# A minibinder against dihydroorotate dehydrogenase

The target was dihydroorotate dehydrogenase from Hyphomicrobiales, possibly a single domain of it. Its binding site spanned helices, strands and loops, mixing acidic side chains with aromatic and nonpolar patches.

Target sequence: MTTPDLIYKIATEAAYAPARHASAFAGMPIDAADGYIHFSTATQLAETLRLHFAGQSGLVILGVRTAGLGENLVWEASRGGALFPHLYGGPLPASAIAFEAKVDVAADGSCTLPEAVR

Starting 92-residue minibinder: QLPEYSLEDYEAYRLINRVLFAGELTPEEAAEIRRKAKKNRYAREILEVLERMGGASEAGRRELLREARKLNRRLVGPRRSEFKRKYSKRPY

In the binder's first helix, Phe21 lay against the target segment around Tyr36. The fourth and fifth helices presented basic residues to target Glu71 and Glu76, while the tail placed Tyr92 beside target His38. Binder Arg14 and Arg90 both formed salt bridges with target Asp34.

All structures and outcomes here were computed from models of the interface, not measured. Each mutant was built from and compared with the working design, the best up to that point.

## Mutant 1

Lys84Thr with Arg90Lys ranked far lower than the starting design. Binder Lys84 had paired with target Glu76, and binder Arg90 with target Asp34. Lysine preserved the charge at position 90, but no reliable complex was predicted, and neither substitution could be blamed alone.

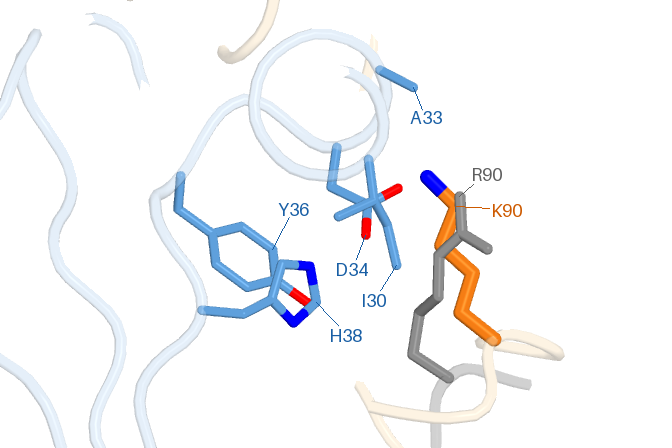
Arg90Lys overlaid on the earlier pose near target Ile30, Asp34 and His38, with the old side chain gray, the new one orange and target residues blue. Here and below, any dashes link polar atoms that lie close in one sampled model; the text goes by what most predictions agree on, which may be fewer bonds.

## Mutant 2

Arg14Tyr and Pro91Tyr made a much poorer predicted binder. They removed a positive partner for target Asp34 and a proline that had rested on target His52. The placement of both tyrosines remained uncertain.

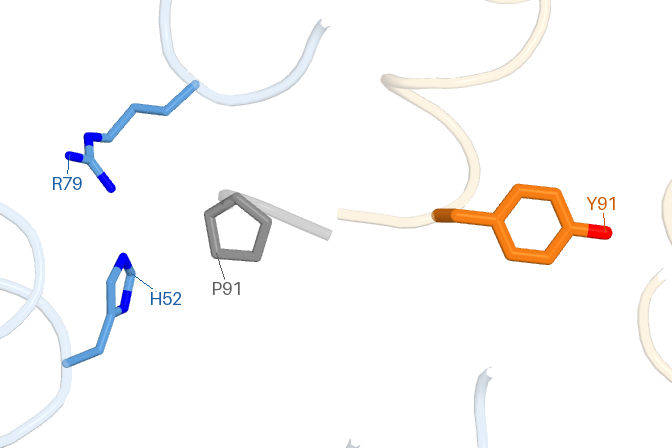
Pro91Tyr overlaid on the earlier pose, with target His52 and Arg79.

## Mutant 3

With Tyr13Trp and Leu20Ile, the modelled interaction got stronger. Neither original residue had touched the target consistently, whereas the larger tryptophan ring reached target Tyr88 and the isoleucine met target Gly89. Added nonpolar packing probably helped, although the tail also gained backbone hydrogen bonds to target Ser78. Both substitutions entered the working design.

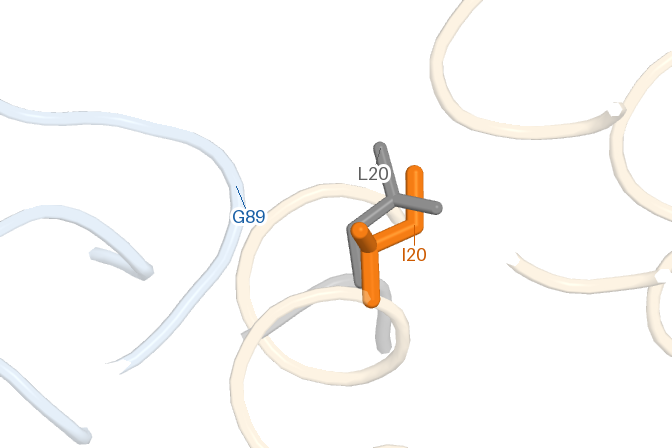
Leu20Ile beside target Gly89.

## Mutant 4

The mutant carrying Arg90Ser and Pro91Arg scored far below the working design. The short serine gave up the salt bridge to target Asp34 and only grazed target His38 and Ser78. The new arginine made a backbone hydrogen bond to target His52 without restoring the bridge, suggesting that the charge's location mattered.

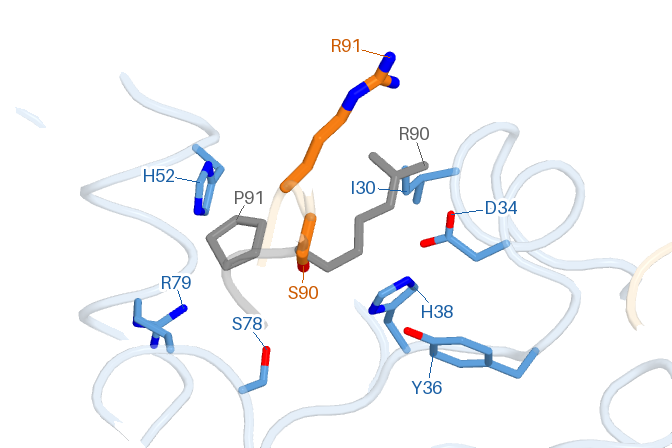
Arg90Ser and Pro91Arg among target Asp34, His38, His52 and Ser78.

## Mutant 5

Arg90Glu plus Tyr92His was predicted to bind far worse. Glutamate put a negative charge near target Asp34, presumably turning attraction into repulsion. Histidine only brushed target Ser78 and Arg79, where tyrosine had nestled against target His38, Thr48, His52 and Phe84.

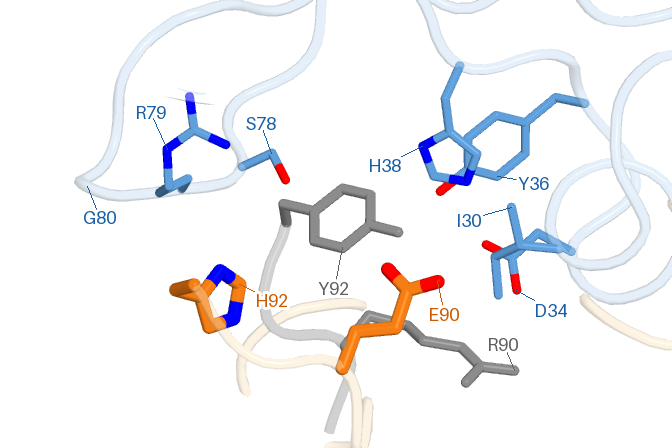
Tyr92His and Arg90Glu near target Asp34, His38 and Ser78, with the old binder overlaid on the new pose.

## Mutant 6

Combining Arg14Tyr with Ile20Glu lowered the ranking sharply. The first removed a charge paired with target Asp34, and the second put a carboxylate where isoleucine had covered target Gly89. Without a dependable model of the complex, their effects stayed unresolved.

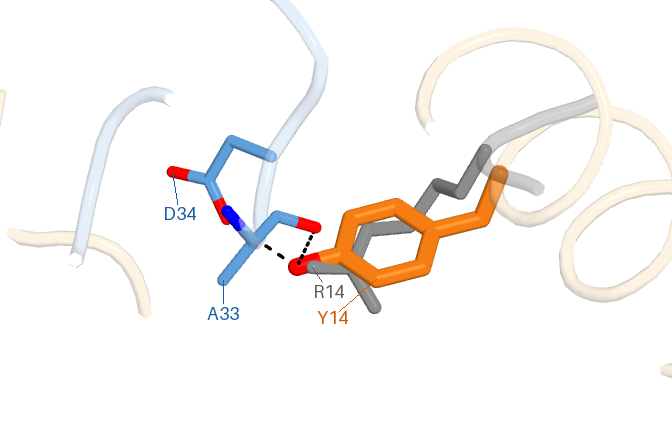
Arg14Tyr with target Ala33 and Asp34.

## Mutant 7

Phe21His and Pro91Tyr together scored far below the working design. The phenyl ring had spread across target Ala26, Ala32, Gly35, Tyr36, Ile37 and Gly90. This largely nonpolar surface may suit polar histidine poorly, but the tail had changed too, and the binder could not be placed with confidence.

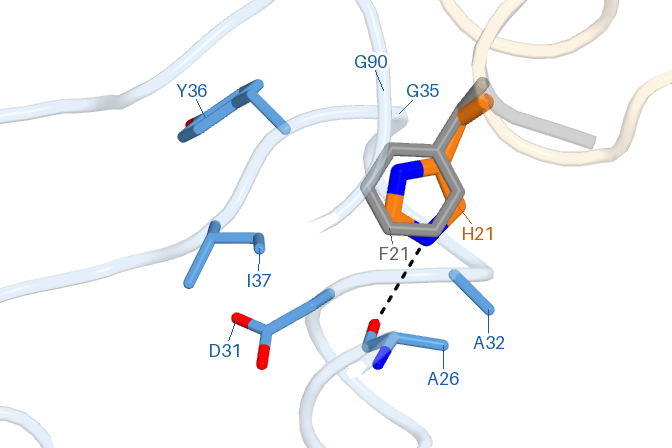
Phe21His with target Ala26, Ala32, Tyr36 and Ile37.

## Mutant 8

A far poorer predicted binder resulted from Phe21Val and Arg80His. Valine lacks the reach of the ring it replaced, and the mostly neutral histidine would be unlikely to preserve arginine's salt bridge to target Glu76. No trustworthy bound arrangement emerged to confirm either explanation.

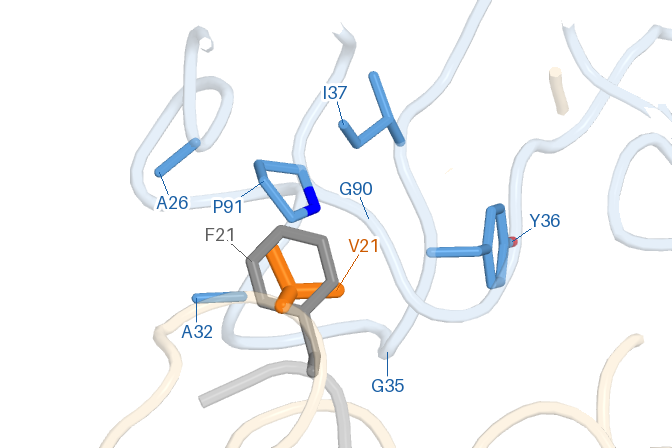
Phe21Val with target Ala32, Gly35, Tyr36 and Ile37.

## Mutant 9

Arg14Lys with Phe21Met weakened the modelled interaction. Lysine still touched target Asp34 but no longer formed the salt bridge. Methionine kept much of the ring's packing while losing target Ala26 and Ala32. Conserving charge and hydrophobicity was apparently not enough when the shapes changed.

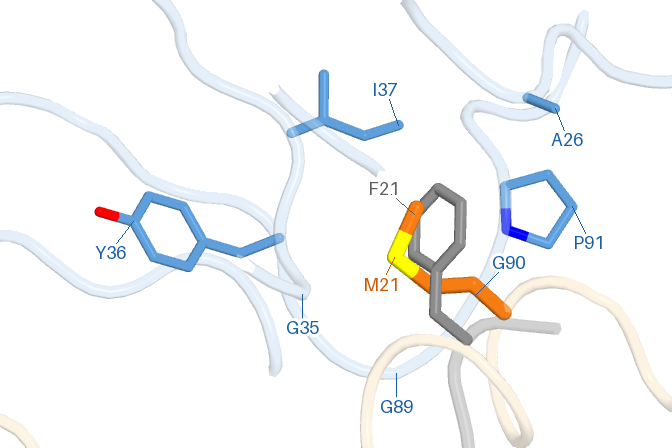
Phe21Met with target Ala26, Gly35, Tyr36 and Ile37.

## Mutant 10

Arg69Asn and Ser81Asn together ranked far higher. At binder position 69, contact with target Gly89 gave way to a hydrogen bond with target Asn72. At position 81, where serine had lacked a steady partner, asparagine lay against target Glu76 and hydrogen-bonded to the backbone of target Ala77. Short amides seemed well matched to this polar stretch, though their contributions could not be separated. Both were carried forward.

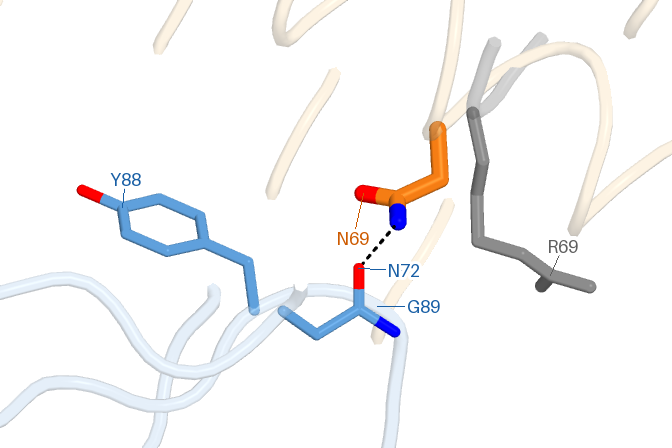
Arg69Asn with target Asn72, Tyr88 and Gly89.

## Mutant 11

With Phe21Gly and Arg73Tyr, the design was predicted to bind much worse. Glycine removed the side chain covering the patch around target Tyr36, and tyrosine removed the charge paired with target Glu71. The prediction settled on no convincing complex.

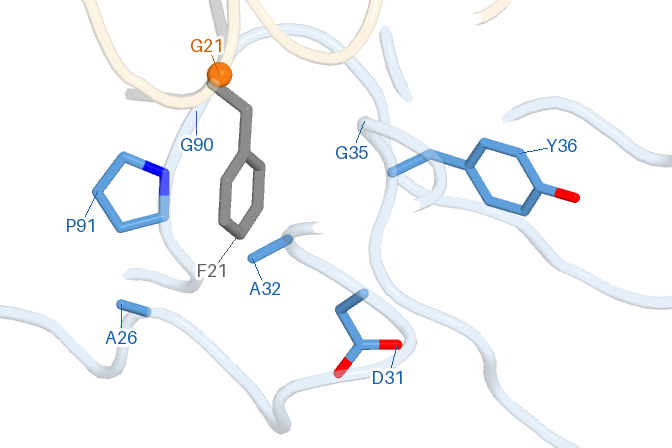
Phe21Gly with target Asp31, Ala32, Gly35 and Tyr36.

## Mutant 12

The modelled interaction became much weaker with Asn69Phe and Arg90Asn. Phenylalanine exchanged the hydrogen bond to target Asn72 for packing against that residue and target Tyr88. Binder Asn90 kept contact with target His38 but lost target Ile30 and Asp34. The new packing apparently could not offset the lost polar interactions.

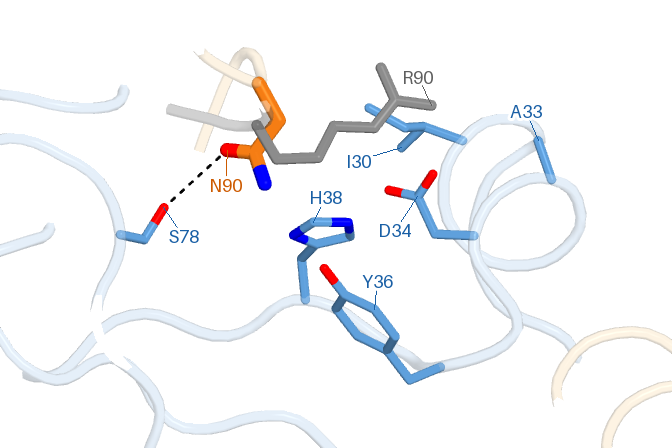
Arg90Asn with target Ile30, Asp34 and His38.

## Mutant 13

Met53Leu and Lys84Leu made a better predicted binder, and both were retained. Binder position 53 had no stable target contact before or after. Leu84 stayed against target Glu76 but surrendered lysine's salt bridge and its hydrogen bonds to target Tyr36, His86 and Tyr88, so the local contacts did not explain the gain.

Adjustments elsewhere may have compensated. Binder Arg73 and Asn81 gained hydrogen bonds to target Asn72 and the Trp75 backbone, respectively, and binder Arg85 reached target Gly81, although binder Trp13 left target Tyr88.

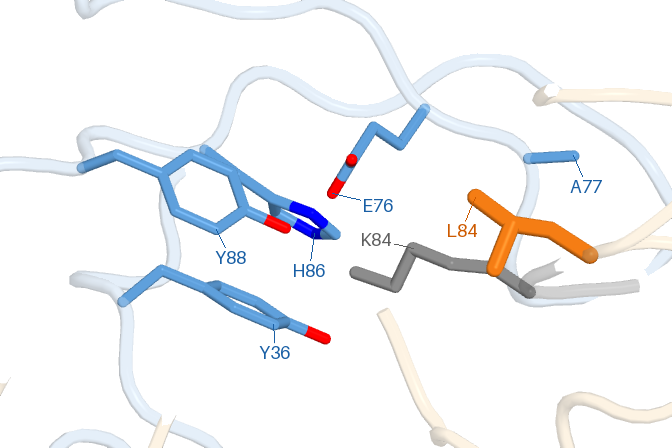
Lys84Leu with target Tyr36, Glu76, His86 and Tyr88.

## Mutant 14

Arg90Ser and Pro91Arg, repeated in the new working design, ranked lower, though less severely than before. The salt bridge from position 90 to target Asp34 again disappeared, as did proline's packing against target Ile30 and His52. Binder Tyr92 once more lost target Phe84, suggesting that its neighbours helped to seat it.

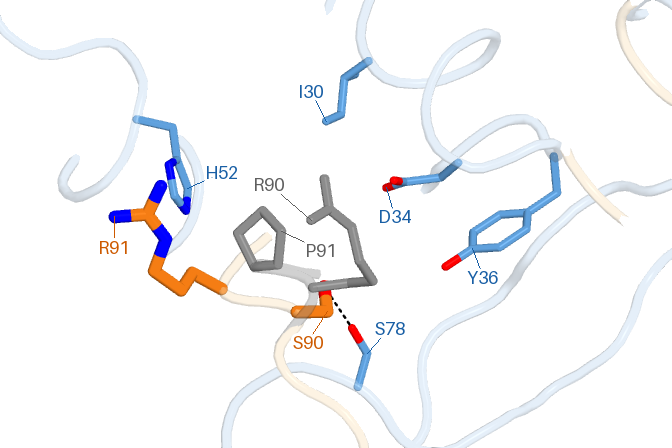
Arg90Ser and Pro91Arg with target Ile30, Asp34 and His52.

## Mutant 15

Leu75Asp with Pro91Arg scored far below the working design. Binder Arg91 formed a salt bridge to target Asp34, but the proline's contacts vanished and binder Arg90 no longer packed against that aspartate, so the arginines may have competed. Position 75 had no lasting target contact, although aspartate could have destabilized the binder's fourth helix.

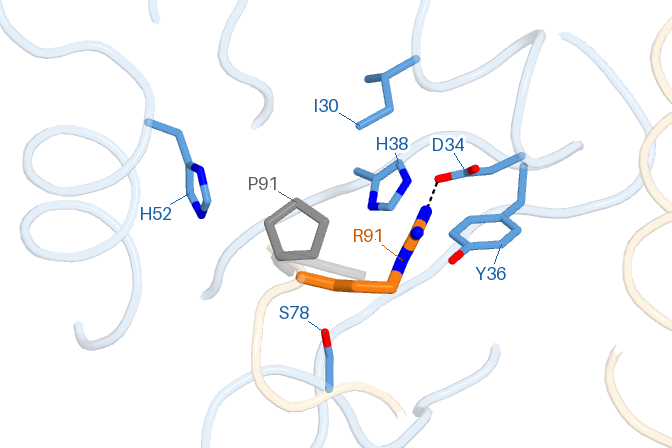
Pro91Arg with target Ile30, Asp34, His38 and His52.

## Mutant 16

Arg14Met and Tyr92Asn greatly weakened the modelled interaction. Methionine touched target Asp34 but could not pair with its charge. Asparagine only skimmed the surface, whereas tyrosine had fitted among target Ile30, His38, Thr48, Phe53 and Phe84, a site that probably needs a large ring.

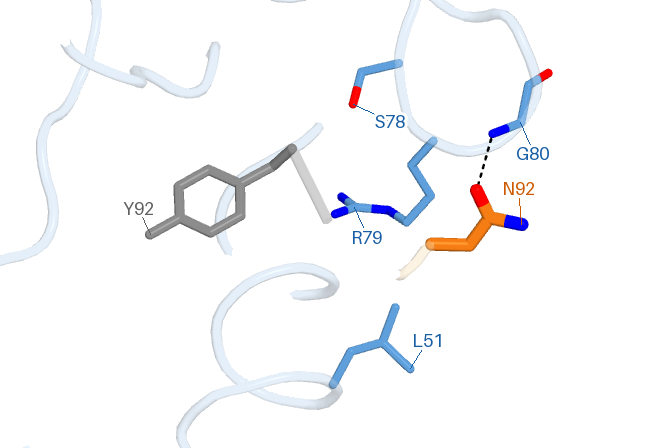
Tyr92Asn near target Leu51, Ser78 and Arg79, with the old binder overlaid on the new pose.

## The final design and the target's preferences

Mutant 13 was the best overall and ranked far higher than the start, with a confidently predicted interface. It carried Tyr13Trp, Leu20Ile, Met53Leu, Arg69Asn, Ser81Asn and Lys84Leu.

Final sequence: QLPEYSLEDYEAWRLINRVIFAGELTPEEAAEIRRKAKKNRYAREILEVLERLGGASEAGRRELLREANKLNRRLVGPRRNEFLRKYSKRPY

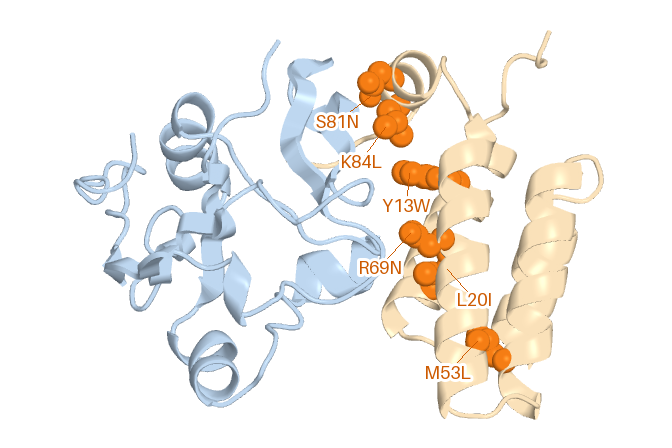
The final complex, with the target pale blue, the binder pale orange and side chains that differ from the start as orange spheres.

Because substitutions came in pairs, preferences at single positions remain inferences. The predictions favored two aromatic anchors on the binder: Phe21 on the patch around target Tyr36, and Tyr92 beside target His38 and Phe84. They also favored arginines at binder positions 14 and 90 for target Asp34, with proline at 91 apparently shaping the tail.

Along the target's stretch from Glu71 to Ala77, the preferred binder offered hydrogen-bonding asparagines at 69 and 81 and salt-bridging arginines at 73 and 80. Leucine could replace lysine at 84. Tryptophan at 13 and isoleucine at 20 accompanied an early gain, though neither held a steady contact in the final interface.

The predictions disfavored smaller or more polar replacements for the aromatic anchors, an acid facing target Asp34, and moving the tail's arginine along by one residue. Even lysine, at either position facing that aspartate, appeared only in poorer predicted binders.